# Nanobody designs against a Nocardia Ig-like domain-containing protein

Target, an Ig-like domain-containing protein from Nocardia: MRIGYIASACLLLAATSVGQALCSGSAAAATPSNCTSSLVGRGAMAYCADSNGGSYRATAICVSFDGTQQIPRSAPNWVYDGSSLVTCPEFTVETTAGIETRDY

Starting nanobody, numbered sequentially rather than by an antibody scheme: QVQLVESGGGLVRTGGSLRLSCAASGSISSSNIMKWYRQAPGLQREWIATILIRGHVAYASSVEGRFTGSRENEETVYLYLNNLEPEDTAVYYCEVLLPDLDQYYWGQGTQVTVSS

The two are predicted to dock like this:
């Protein structure tokens, strides 16, 4: 009898055929893929079409108006889908967009 | 009241090169930041490069190594497009930021078409 895809050595032990995330030793999450980033408004945006169980966040390099200071910024939260946004602080200009990814 | 005019677009074969120009006129401050964007049909506008007043250039990863930005003076920047591919087909726009006024201005764009 099947109880689901992961027929559940996990369910039989403490186990269920529920998703891989419920069992230790399931396929590990991987780094997001098909990612893009761009400058948007006063900051940057990042998006990954496939999170692969990992997460991502937008980054920006914000430069002082006189060009002498570079301030790296990262979005405060990691996301698993949708857009990530980061804003440059006052008296700086957004110059470079990027993305950080991780496999969890 | 700033006007930006892009030029230098055209039709080129795969592997070819173009130089785009962006020239500003009107009351432009000596402290400005110019950016290049592009937009292909049906796609969102994509940031390509940022050119600071001192000429430092930051690039999007999609074009780094193939495109080179430069600043001639306070009113004029260039974008050299090398090793062009059909995926580079787009309208290329420049934007200027006047940071003391927190104002952004856009040009009308110049068409780049890369044929196979």
């Amino acid at each position: 009898m099947r109880i689901g895809y992961i027929a559940s050595a996990c369910l039989l032990l403490a186990a269920t055929s529920v998703g891989q995330a419920l069992c230790s030793g399931s396929a590990a999450a991987a780094t997001p893929s098909n990612c893009t980033s761009s400058l948007v408004g006063r900051g940057a945006m990042a998006y990954c079409a496939d999170s692969n169980g990992g997460s991502y966040r937008a980054t920006a390099i914000c430069v002082s108006f006189d060009g002498t200071q570079q301030i790296p910024r990262s979005a405060p939260n990691w996301v698993y889908d949708g857009s990530s946004l980061v804003t440059c602080p006052e008296f700086t200009v957004e110059t470079t967009a990027g993305i950080e990814t991780r496999d969890y | 009241q700033v006007q930006l005019v892009e030029s230098g677009g055209g039709l080129v074969r795969t592997g070819g090169s173009l130089r785009l120009s962006c020239a500003a006129s009107g009351s432009i401050s000596s402290s400005n930041i110019m950016k290049w964007y592009r937009q292909a049909p049906g796609l969102q506008r994509e940031w390509i490069a940022t050119i600071l007043i001192r000429g430092h250039v930051a690039y999007a990863s999609s074009v780094e190594g193939r495109f080179t930005g430069s600043r001639e003076n306070e009113e004029t920047v260039y974008l050299y497009l090398n090793n062009l591919e059909p995926e580079d087909t787009a309208v290329y726009y420049c934007e200027v930021l006047l940071p003391d006024l927190d104002q952004y201005y856009w040009g009308q764009g110049t068409q780049v078409t890369v044929s196979s």

All structures and binding outcomes here were predicted from models of the target and binder together, and none was measured.

1. Note on I33M, T50N and A58L: predicted binding went down. Neither the starting design nor this variant, altered in CDR1 and CDR2, could be placed reliably on the target, so no contacts explained the loss. The starting sequence remained the working design.

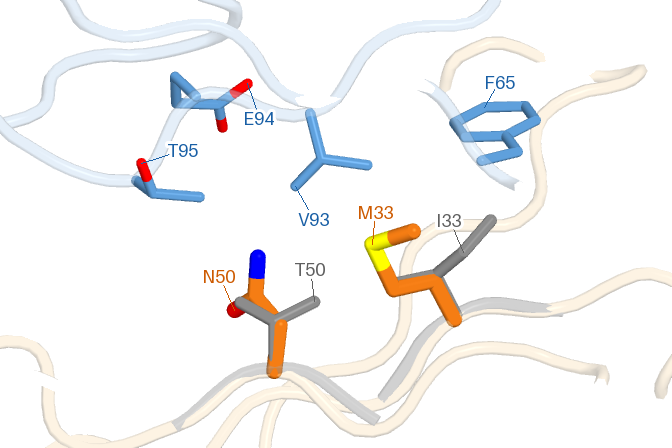
T50N and I33M near target F65, V93, E94 and T95, with the old binder laid onto the new pose, old side chains gray, new ones orange and target residues blue. Throughout, dashed lines are the polar contacts of just the one model drawn; some don't hold up in repeat predictions, and the text doesn't count them.

2. For the L97S and P99E variant, the computed result was a loss of binding relative to the working design. Both CDR3 positions became polar, but the pose was uncertain before and after, leaving the cause unknown. The mutations were dropped.

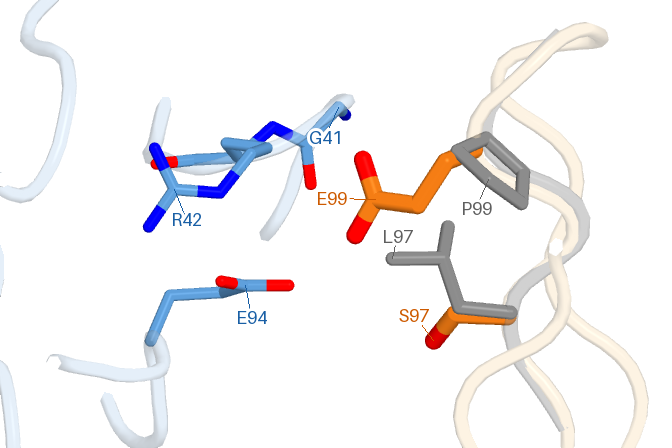
P99E and L97S near target G41, R42 and E94, with the old binder laid onto the new pose.

3. With L52Y, H56R and D102Y installed, the nanobody was predicted to be a far superior binder. A well-defined pose emerged. In CDR2, Y52 lay against target V63, F65, D66, G67 and V93 and hydrogen-bonded to target T95, while R56 bonded to the target's G67 backbone. In CDR3, Y102 rested on target R42 and F65, with hydrogen bonds to R42 and the backbone of F91 and T92. Tyrosine's ring and hydroxyl plausibly suited these partly greasy, partly polar surfaces, although the three contributions could not be separated. This became the working design.

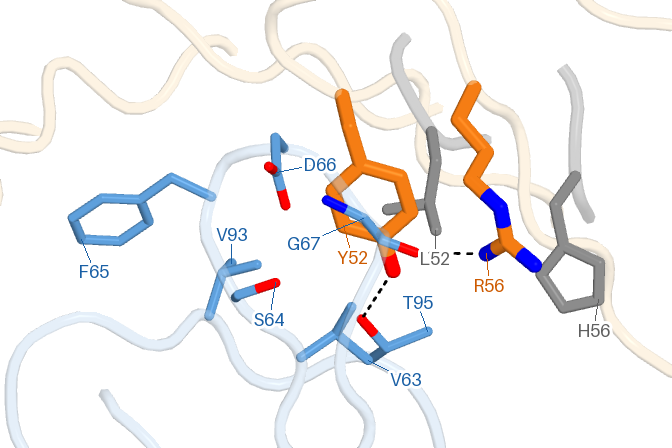
L52Y and H56R with target V63, F65, D66, G67, V93 and T95.

4. I53D, R54A and A58P rendered the binder far less potent in the predictions, and were dropped. Binder I53 had packed against target F65 and shared a backbone hydrogen bond with it, R54 had formed a salt bridge with target D66, and A58 had only grazed target T95. No reliable pose survived. Removing a positive charge and adding a negative one near D66 may have hurt, as may proline's constraint on CDR2.

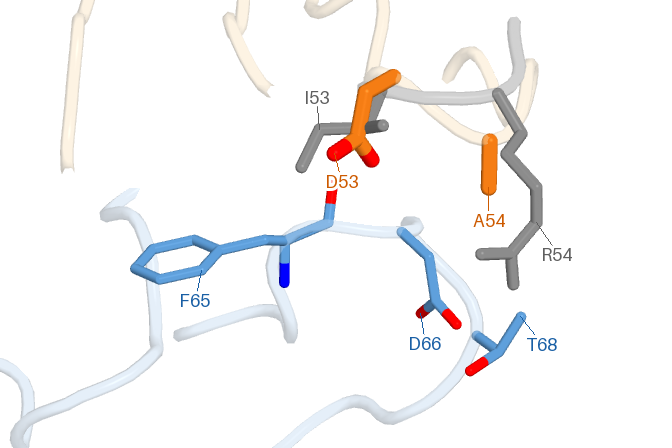
I53D and R54A near target F65, D66 and T68, with the variant laid onto the earlier pose.

5. Note on Y52P, I53S and Y102E: predicted binding fell sharply. All three original side chains had touched target F65, and without them the model could not settle on a pose. Stripping so much hydrophobic surface from both loops was a likely cause. The working design stood.

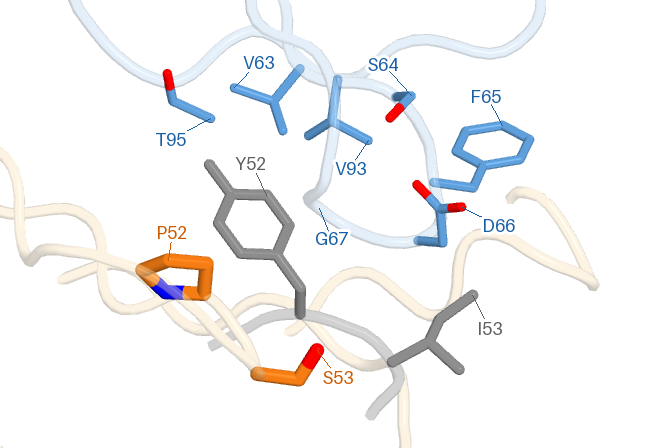
Y52P and I53S with target V63, F65, D66, G67, V93 and T95.

6. The Y52Q and Y104W variant gave a loss in modelled binding and was set aside. Q52 only brushed target V63, Q70 and T95, suggesting that glutamine could not replace the ring's broad packing. In CDR3, W104 leaned on target R42 but lacked the tyrosine's hydrogen bond to target E94. The binder shifted, gaining contacts with target V93 and T96 while losing the backbone bond from its I53 to target F65.

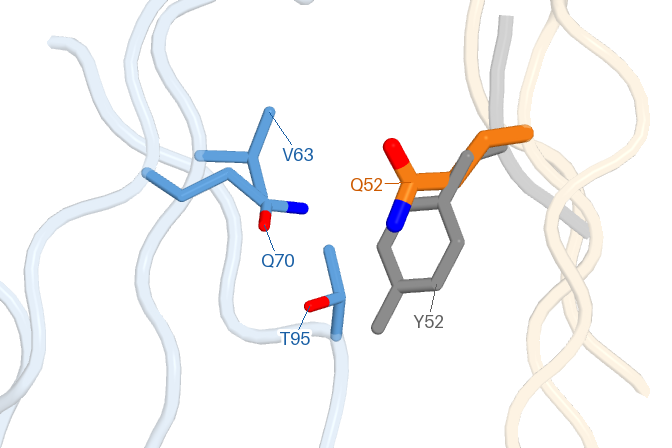
Y52Q near target V63, Q70 and T95, with the old binder laid onto the new pose.

7. With R54S and Y102L installed, the model predicted a far inferior binder with no dependable pose. Serine could not keep the salt bridge to target D66, and leucine could not make the tyrosine's hydrogen bonds around target R42. Either loss might have mattered, and neither mutation was kept.

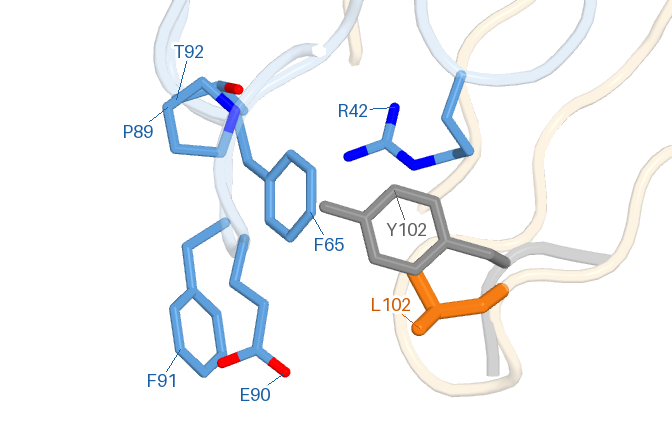
Y102L with target R42, F65, E90, F91 and T92.

8. I33M, R56D and Y102F made the binder much less potent in the model, and were discarded. Binder I33 had touched target F65, and R56 had bonded to the target's G67 backbone. The pose became uncertain even with a ring retained at 102. The missing hydroxyl may have mattered, but so may the charge reversal near target D66 or the more flexible methionine.

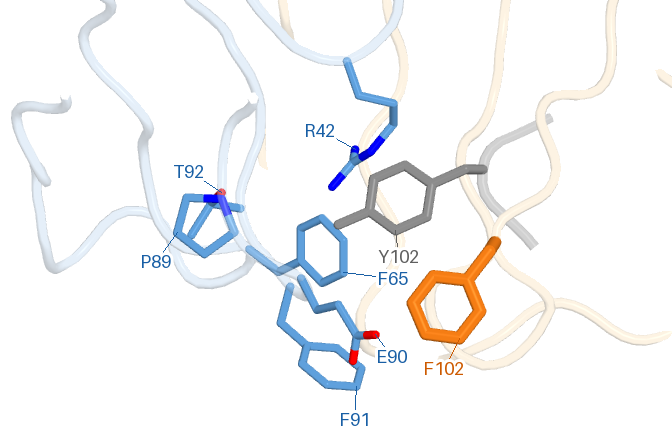
Y102F with target R42, F65, E90, F91 and T92.

9. Note on M34R and P99V: predicted binding went up. Binder position 34 in CDR1 had no stable target contact either way, and V99 packed against target F65 as proline had. Elsewhere, binder I33 reached target V93 and I53 reached target D66. The loops may have seated better, but the mutated residues' own contacts did not explain the gain. Both mutations entered the working design.

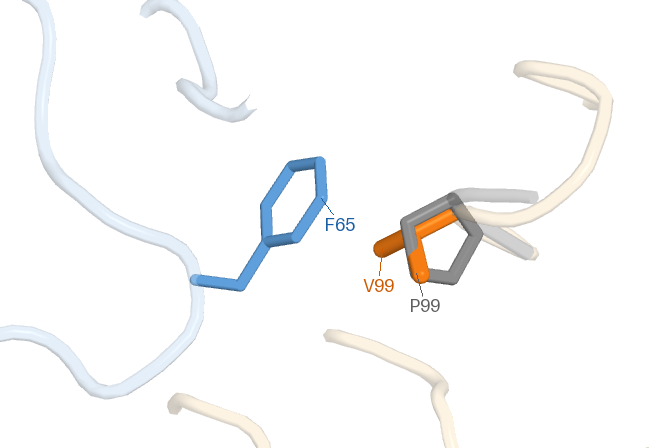
P99V beside target F65.

10. For the I53T and Y104D variant, predicted binding was weaker than for the working design, which stood. T53 kept the backbone bond to target F65 and added another hydrogen bond there, but no longer packed against target D66. D104 lost the bond to target E94, which it might instead repel. Around target R42, binder E95 gained a salt bridge, but binder K35 brought a like charge close and Y102 lost its hydrogen bond.

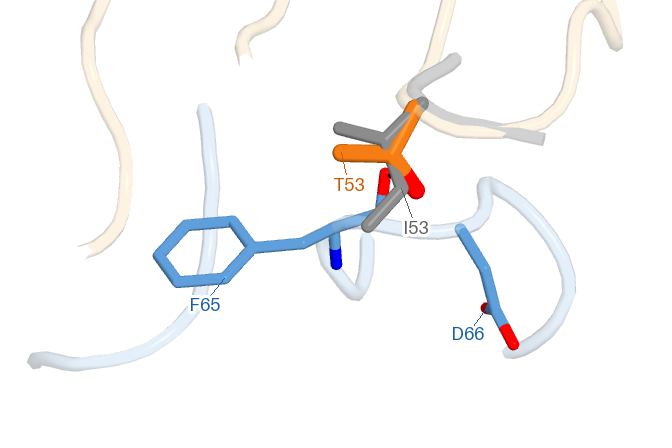
I53T with target F65 and D66.

11. With R54F and L97F installed, the nanobody was predicted to be a superior binder. By then R54 had only skimmed target D66, whereas F54 packed against it, so the earlier salt bridge appeared dispensable. F97 kept leucine's contact with target V93 and also reached target F65. Added ring packing may have outweighed binder Y102's loss of its F65 contact and its bonds to target R42 and T92. This became the working design.

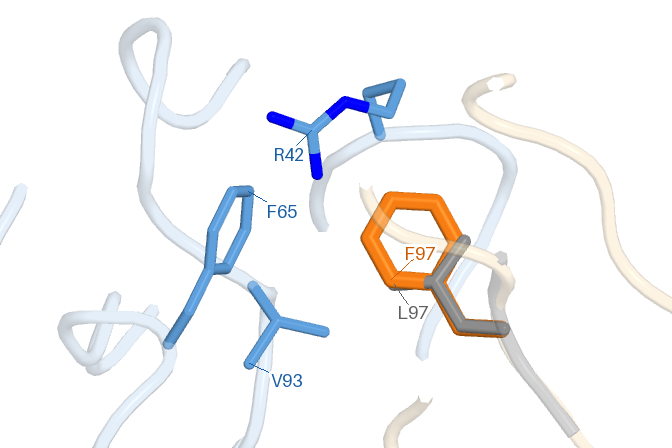
L97F with target R42, F65 and V93.

12. Y52K and F54V left the binder less potent in the predictions, and were not kept. K52 touched only target T95, and V54 met target G67 instead of D66. The binder moved, its framework W47 reaching target S38 and T96 while I33 and I53 lost their packing and backbone bond, respectively, with target F65. The two rings had probably helped hold CDR2 in place.

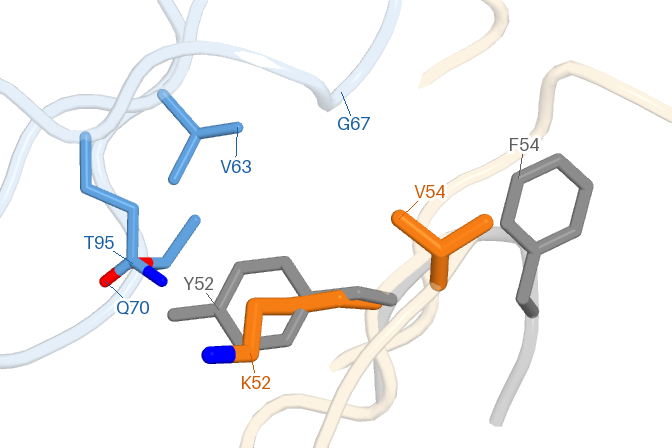
Y52K and F54V near target V63, G67, Q70 and T95, with the old binder laid onto the new pose.

13. Note on Y52F, I53P and Y102D: modelled binding dropped steeply, and the working design stood. In a shifted pose, F52 retained only packing against target V63 and T95, having no hydroxyl to bond with T95. P53 and D102 made no lasting contact, and binder R56 left target G67. Proline lacks a backbone NH and restricts loop shape, which may have disrupted the pairing with target F65.

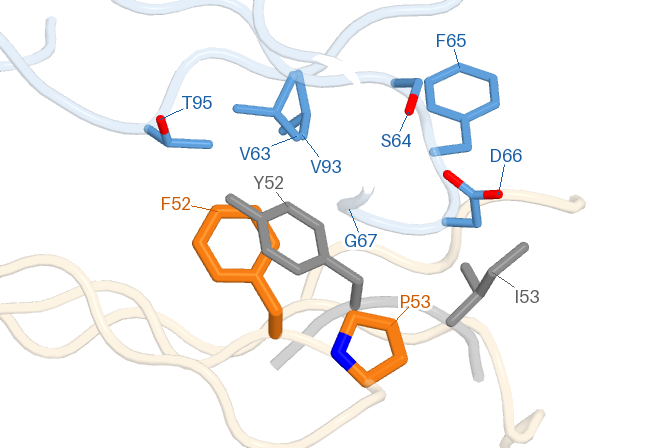
Y52F and I53P with target V63, F65, D66, G67, V93 and T95.

14. The F97L and V99T variant showed rough parity with the working design in predicted binding, and did not replace it. L97 held target V93 but lost target F65, while T99 packed against F65 like the similarly shaped valine. Binder Y102 recovered its F65 contact and its bonds to target R42 and T92, possibly compensating. This also cast doubt on how much F97 had contributed in variant 11.

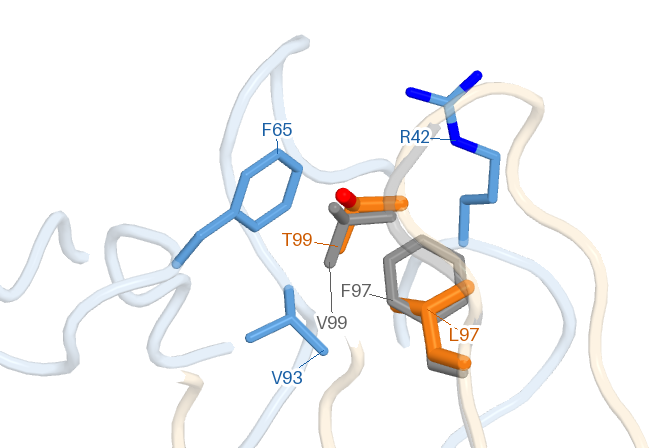
F97L and V99T with target R42, F65 and V93.

15. With K35R, Y52R and F97L installed, the predicted binder was far inferior and could not be placed reliably. In CDR1, K35 had formed a salt bridge and a hydrogen bond with target E94, the latter to its backbone. Arginine kept the charge but changed the geometry, and at 52 it put a charge against largely nonpolar target residues. Since F97L had been tolerated alongside V99T, the arginines were the likelier culprits. Nothing was carried forward.

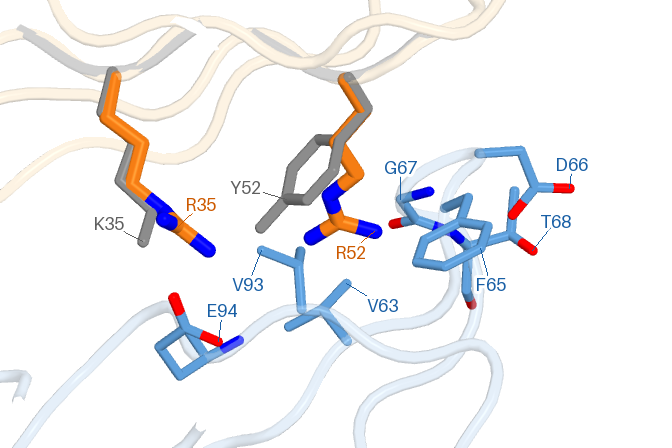
Y52R and K35R near target V63, F65, D66, G67, V93 and E94, with the variant laid onto the earlier pose.

16. I33V, Y102L and Y104M rendered the binder far less potent in the model, and were dropped. V33 preserved packing against target F65 and V93. However, L102 lost target R42 and F91, and M104 only grazed target G41, R42 and E94. This pointed to the two tyrosines, whose rings and hydrogen bonds the aliphatic replacements could not reproduce.

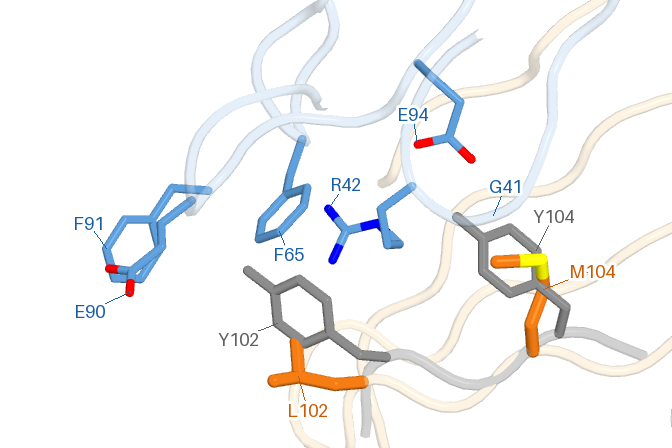
Y104M and Y102L with target G41, R42, F65, E90, F91 and E94.

17. Note on F97L and Y104D: predicted binding went down sharply, leaving the working design unchanged. L97 again touched only target V93. D104 made no persistent contact, where tyrosine had packed against target R42 and E94 and bonded to E94. Given variant 14, a short acid at 104 was the likelier cause, consistent with variant 10.

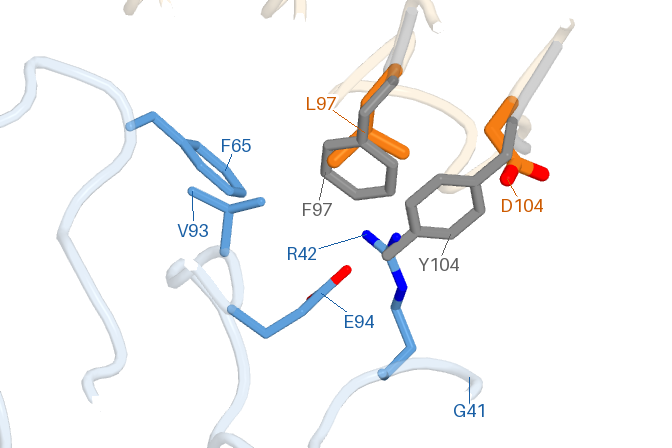
F97L and Y104D with target G41, R42, F65, V93 and E94.

18. For the I33V, F54Y and Y104N variant, the computed result was a loss of binding, and it was not adopted. Y54 packed against target D66 as phenylalanine had, while V33 kept target V93 but lost target F65. N104 made no steady contact, and binder Y102 traded target R42 for F65. Even a neutral polar side chain seemed a poor substitute for Y104, though V33 may have shared the blame.

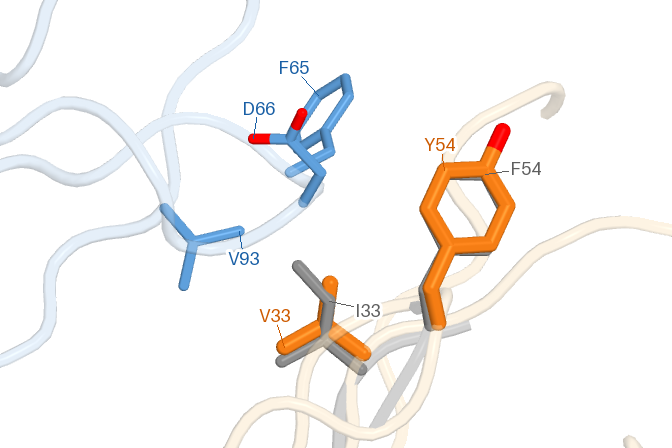
I33V and F54Y with target F65, D66 and V93.

The best design was variant 11, carrying M34R, L52Y, R54F, H56R, L97F, P99V and D102Y. Its modelled interface was confident, and it was predicted to bind far better than the start.

Final sequence: QVQLVESGGGLVRTGGSLRLSCAASGSISSSNIRKWYRQAPGLQREWIATIYIFGRVAYASSVEGRFTGSRENEETVYLYLNNLEPEDTAVYYCEVFLVDLYQYYWGQGTQVTVSS

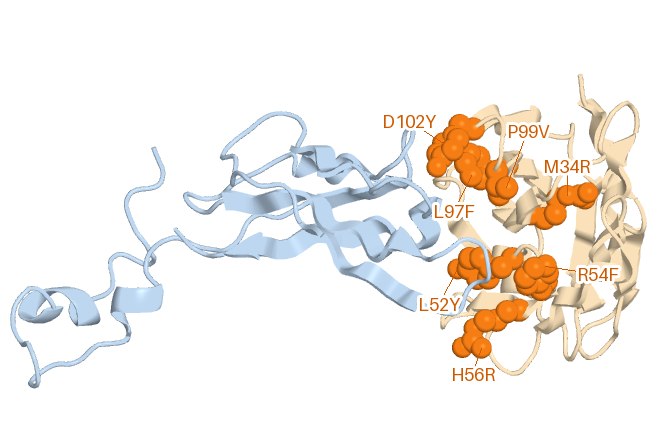
The final complex, with the target pale blue, the binder pale orange and side chains that differ from the start as orange spheres.

The predictions favored hydrophobic packing around target F65 and V93, supplied by binder I33, Y52, I53, F97 and V99. Along the target's F65–G67 loop, they favored a backbone hydrogen bond from binder I53, a ring at 54 and arginine at 56. Binder Y52 also bonded to target T95, where framework W47 packed. Around target R42, F91 and E94, the preferred binder residues were tyrosines at 102 and 104 and lysine at 35.

The models tolerated leucine at binder position 97 together with threonine at 99. They disfavored every variant that replaced binder Y52, I53, Y102 or Y104, or that introduced an acid or a CDR2 proline. Because mutations always came in groups, these preferences were inferences, with the most consistent support for keeping the three tyrosines and the backbone pairing with target F65.